Researcher: The target is peptide methionine sulfoxide reductase MsrB.

Target sequence: MREIEKSKEEWQSELTGQQCFVLFEKGTERPFSHPFNDNKEKGTYVCAACGTPLFSSETKYESGSGWPSFFQPISSENVEEITDRSHGMVRTEVVCRKCGGHLGHVFNDGPKPTGLRYCMNGVAMKFDKTE

Starting binder: NKNKRKYKIILKVIDKKYKNGKKKASEKAEYIEEDFEKFVNVLPDELSEETIKERFINILKQLQPALGGFSLKQIAQLVKKKIKKLLQ

Modeller: All structures and binding outcomes here are predicted from modelled complexes, not measured.

Researcher: What happens with Asn58Tyr and Ala66Ile together, in the binder's third helix?

Modeller: Asn58 lies against target Phe107 and hydrogen-bonds to Asp109, while Ala66 touches target Thr28. Predicted affinity is lower, so the parent sequence stays. The variant has no reliable placement on the target; added bulk may be responsible, but neither mutation can be singled out.

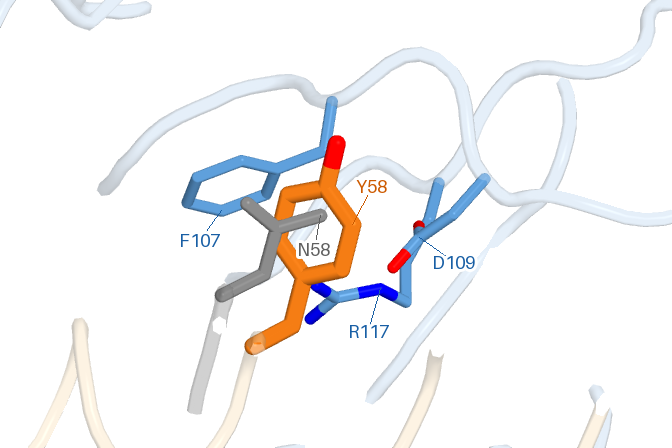
Asn58Tyr is shown with the old side chain gray, the new one orange, and target Phe107, Asp109 and Arg117 blue. Here and below, any dashes link polar atoms that lie close in one sampled model; the description keeps to bonds found in a majority of the models.

Researcher: And Ala66Gly, removing the methyl group that meets target Thr28?

Modeller: Predicted affinity is about the same, and alanine stays. Glycine makes no steady contact, while binder Pro65 picks up target Met89. The methyl seems to contribute little.

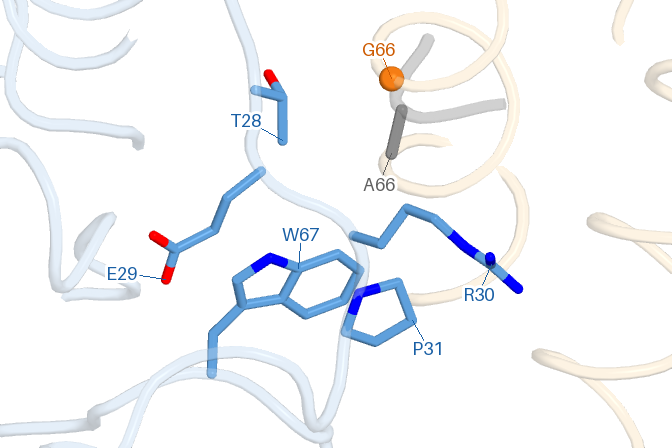
Ala66Gly is shown with target Thr28, Glu29, Arg30, Pro31 and Trp67.

Researcher: What about Tyr31His in helix 2 with Glu54Lys in helix 3?

Modeller: Tyr31 rests against target Arg30, and Glu54 against target Asp109. The modelled interface improves, and both mutations enter the parent sequence. Each new residue keeps the same partner, while binder Gln62 trades its hydrogen bond to target Arg117 for bonds to Arg91 and His105. Replacing a negative charge with a positive one beside Asp109 plausibly helps, though the mutations' effects cannot be separated.

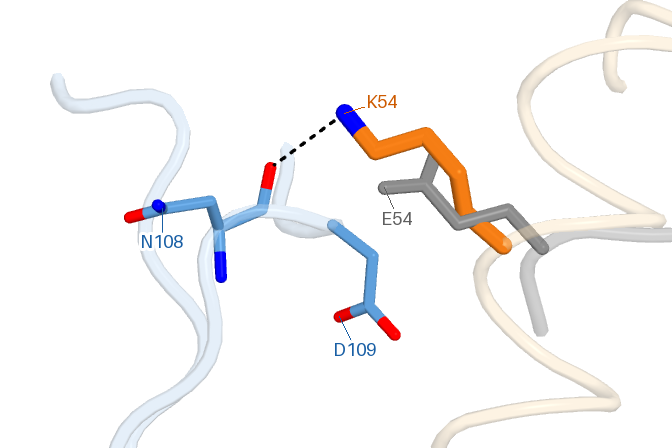
Glu54Lys is shown with target Asn108 and Asp109.

Researcher: How does Asn58Tyr fare alone, replacing the asparagine that contacts target Phe107 and Asp109?

Modeller: This variant is far less likely to bind, by the model, and is dropped. No dependable binding arrangement emerges. Tyrosine is probably too large to reproduce the short amide's hydrogen bond.

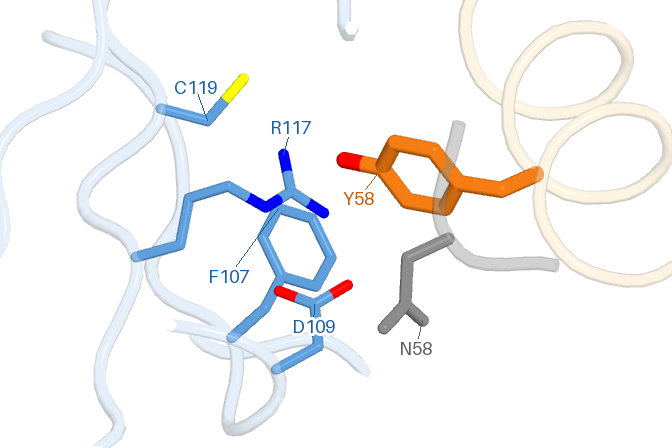
Asn58Tyr is shown with target Phe107, Asp109, Arg117 and Cys119.

Researcher: And Asn58Lys, exchanging that hydrogen-bonding amide for a positive charge near target Asp109?

Modeller: Predicted affinity is much lower, so asparagine stays. The model cannot settle on where the binder sits. With the tyrosine result, this suggests that size and hydrogen-bond geometry matter more here than complementary charge.

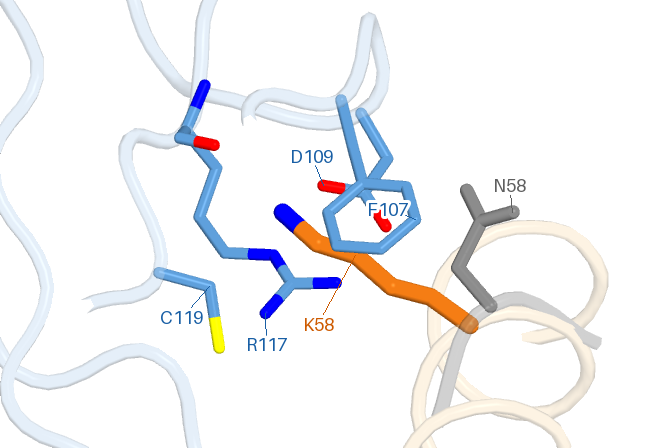
Asn58Lys is overlaid on the parent's pose beside target Phe107, Asp109, Arg117 and Cys119.

Researcher: What does Gln64Leu do in helix 3?

Modeller: Gln64 lies against target Met89. The modelled interaction gets weaker, and the mutation is left out. Leucine still touches Met89, but binder Gln62 loses its contacts with target Arg91 and His105. The cost may be indirect, through a small change in how the helix sits.

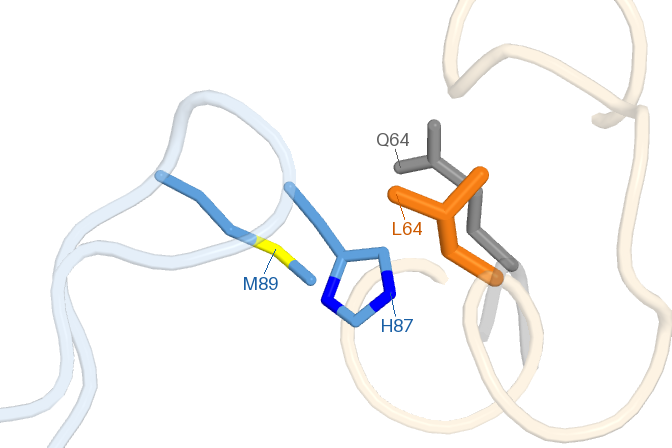
Gln64Leu is shown with target His87 and Met89.

Researcher: Further along that helix, Leu67 touches target Arg30. What about Leu67Lys?

Modeller: The modelled interface deteriorates sharply, so leucine remains. The complex is too uncertain to assign contacts. A likely reason is that lysine gives up nonpolar packing and brings a positive charge toward the arginine.

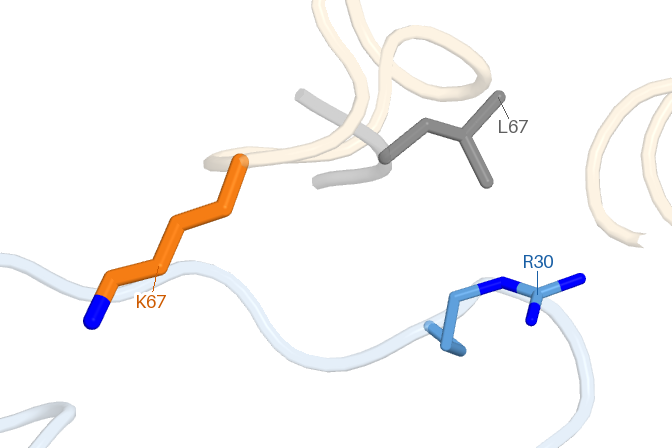
Leu67Lys is overlaid on the parent's pose beside target Arg30.

Researcher: And Pro65Gln, where helix 3 meets target His87?

Modeller: Predicted affinity is lower, and proline is retained. Glutamine only grazes target Thr28 and Arg91. New contacts appear elsewhere, including binder Ile59 with target Trp67, but binder Arg55 and Asn58 lose their hydrogen bonds to target Asp109. Proline's rigid ring may help position this stretch.

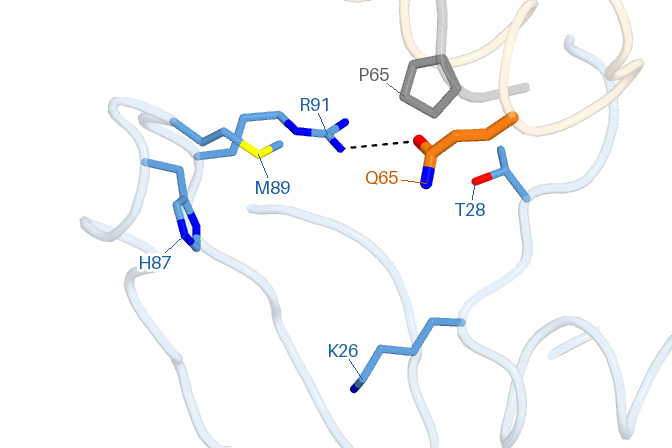
Pro65Gln is shown with target Lys26, Thr28, His87, Met89 and Arg91.

Researcher: What happens with Gln62Ser, in the same helix?

Modeller: Gln62 sits among target Trp67, His105, Phe107 and Cys119, hydrogen-bonding to Arg91 and His105. The modelled interaction gets stronger, and serine joins the parent sequence. It touches only Trp67, so the contacts do not explain the gain. Perhaps a small residue fits this crowded spot with less strain, or avoids the cost of burying an amide.

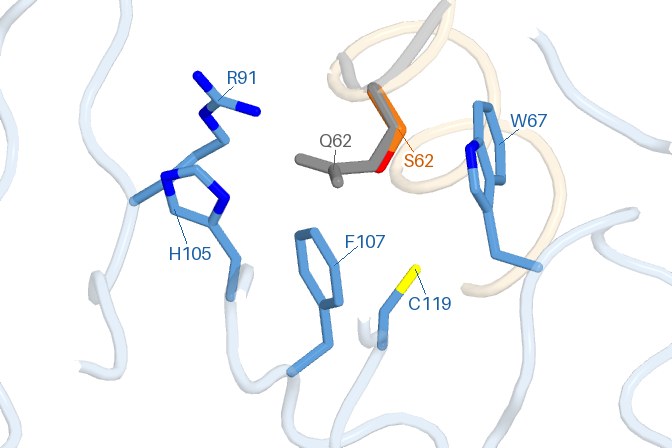
Gln62Ser is shown with target Trp67, Arg91, His105, Phe107 and Cys119.

Researcher: How about Lys38Arg with Phe39Tyr, in helix 2?

Modeller: Both original residues touch target Phe32, and Phe39 also meets target Pro31 and Ser65. By the model, the variant is less likely to bind, so neither mutation is kept. Arg38 still reaches Phe32, but Tyr39 contacts target Gly64 instead, and binder Lys54 gains a hydrogen bond to the target's Asn108 backbone. The added hydroxyl might displace the ring from a nonpolar patch, though either mutation could be responsible.

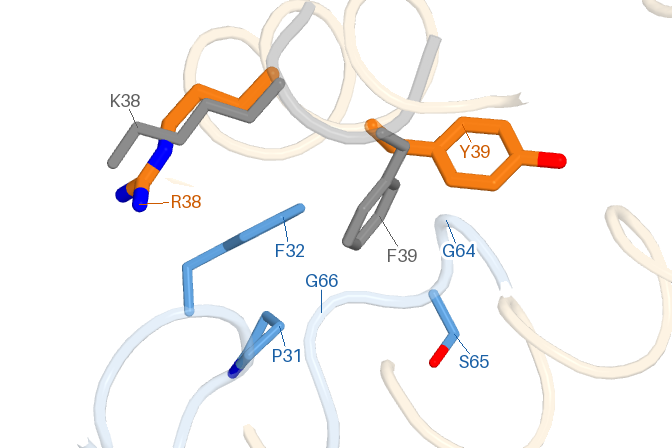
Phe39Tyr and Lys38Arg are shown with target Pro31, Phe32, Gly64 and Ser65.

Researcher: And Lys54Phe, at the helix 3 position touching target Asp109?

Modeller: Predicted affinity is far lower, and lysine stays. Phenylalanine only brushes Asp109, although binder Pro65 gains contact with target Met89. An aromatic ring is presumably a poor substitute for a positive charge beside a carboxylate.

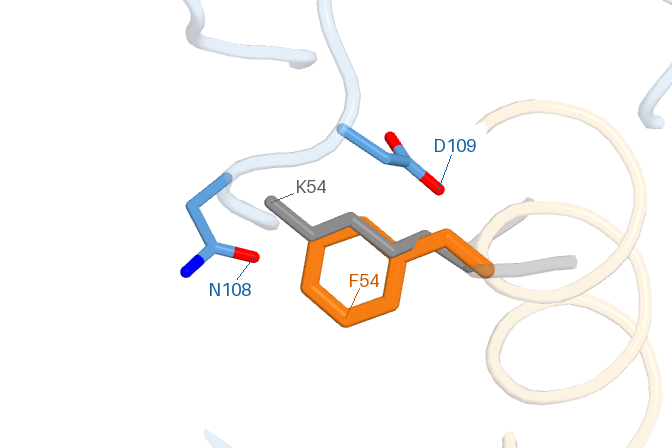
Lys54Phe is shown with target Asn108 and Asp109.

Researcher: Leu43, in the binder loop after helix 2, lightly touches target Ser63 and Gly64. What does Leu43Asn do?

Modeller: The modelled interaction gets much weaker, leaving the parent sequence unchanged. Asparagine hydrogen-bonds to the Gly64 backbone, but the binder shifts: its Val42 loses target Gly64, and its Arg55 loses packing and a backbone hydrogen bond with target Asp109. Leucine may support the binder's own shape, which a new hydrogen bond does not make up for.

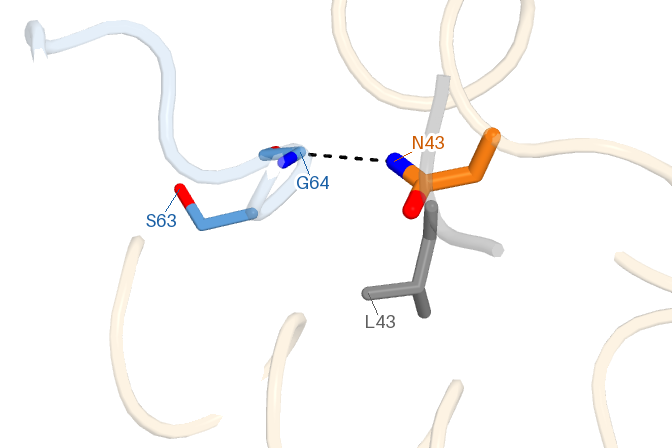
Leu43Asn is shown with target Ser63 and Gly64.

Researcher: What about Asp35Glu in helix 2?

Modeller: In the parent sequence, Asp35 makes only glancing contact with target Arg30, Pro31 and Phe32. The variant is much less likely to bind, by the model, and is set aside. It has no trustworthy docked position. With charge unchanged, the extra length may matter, but such light contacts do not explain so large an effect.

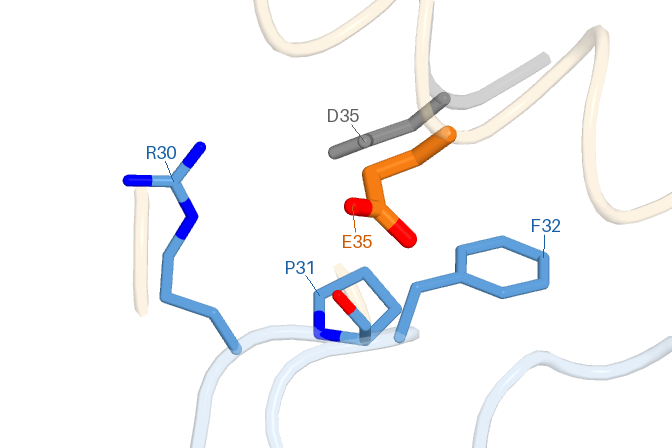
Asp35Glu is overlaid on the parent's pose beside target Arg30, Pro31 and Phe32.

Researcher: And Leu43Tyr with Lys54Leu, changing the residues near target Ser63 and Gly64 and against target Asp109?

Modeller: The modelled interface deteriorates greatly, and neither is carried forward. Tyr43 remains a marginal contact, while Leu54 lies against target Asn108 and Asp109. Binder Arg55 loses its salt bridge to Asp109. This fits a preference for positive charge at position 54, but the loop mutation may also contribute.

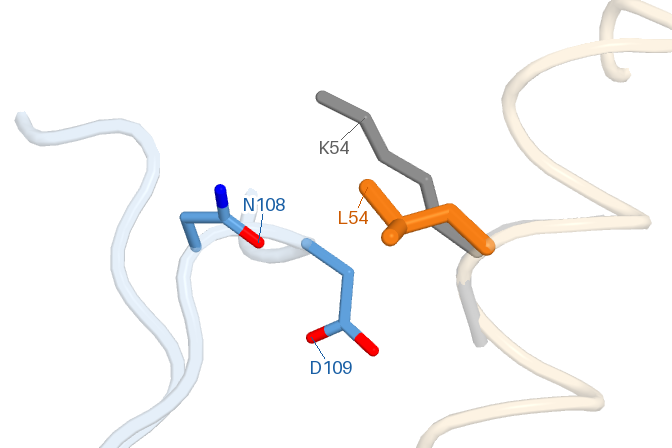
Lys54Leu is shown with target Asn108 and Asp109.

Researcher: How does Leu43Gln with Pro44Ala fare?

Modeller: Leu43 skims target Ser63 and Gly64, and its loop neighbour Pro44 skims target Glu62 and Ser63. Predicted affinity is much lower, so both stay. The binder's placement becomes uncertain. Losing a hydrophobic side chain and a rigid proline together may loosen the loop.

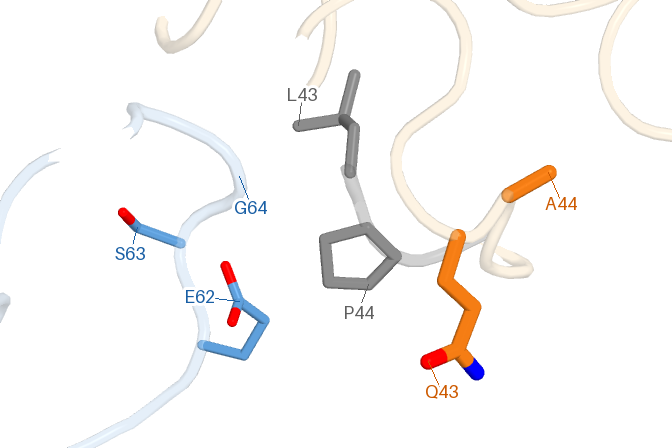
Leu43Gln and Pro44Ala are overlaid on the parent's pose beside target Glu62, Ser63 and Gly64.

Researcher: And Ile59Trp, where helix 3 rests against target Ser65?

Modeller: Predicted affinity is higher, and tryptophan enters the parent sequence. It keeps the Ser65 contact and adds a hydrogen bond to that residue's backbone. Binder Asp35 settles against target Phe32, while binder Arg55 loses its hydrogen bond to target Ser63 and salt bridge to Asp109, but also its closeness to the like-charged Arg117. The indole probably helps by combining a broad surface with a hydrogen-bond donor, which isoleucine's side chain lacks.

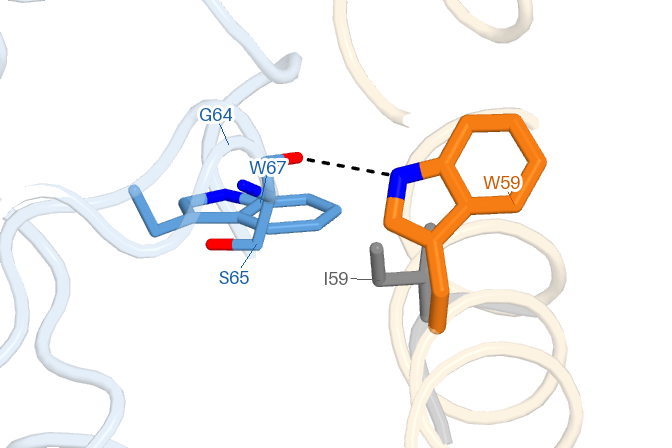
Ile59Trp is shown with target Gly64, Ser65 and Trp67.

Researcher: Which design comes out best overall?

Modeller: The one carrying Tyr31His, Glu54Lys, Ile59Trp and Gln62Ser. Its predicted affinity is far higher than the starting binder's, and its interface is modelled with confidence.

Final sequence: NKNKRKYKIILKVIDKKYKNGKKKASEKAEHIEEDFEKFVNVLPDELSEETIKKRFINWLKSLQPALGGFSLKQIAQLVKKKIKKLLQ

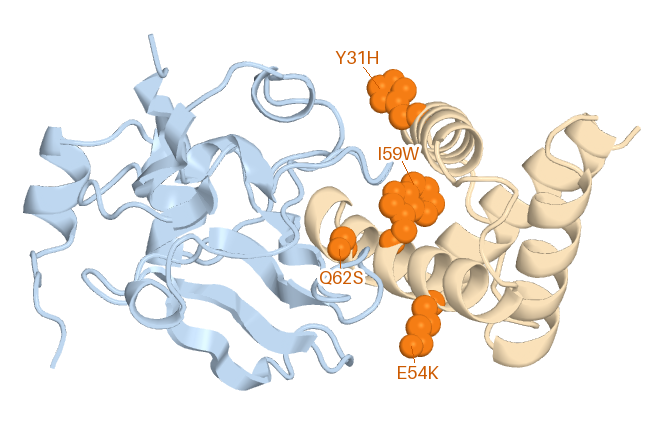
The whole final complex shows the target in pale blue and the binder in pale orange, with side chains that differ from the start as orange spheres.

Researcher: What does this target want from a binder?

Modeller: The predictions favor an interface carried mainly by helix 3. On the binder, that means lysine at 54 and arginine at 55 near target Asp109, a short amide at 58 bonding to that aspartate, tryptophan at 59 against target Ser65, and a small serine at 62 beside target Trp67. They also favor keeping binder Gln64 and Pro65 near target Met89 and His87. Helix 2 adds Asp35 and Lys38 against target Phe32, and Phe39 and Val42 against target Gly64, with the binder's Leu43 best retained in the following loop.

The predictions argue against long or bulky residues at binder position 58, nonpolar ones at 54, lysine at 67, glutamate at 35, polar replacements at 43, and Lys38Arg paired with Phe39Tyr.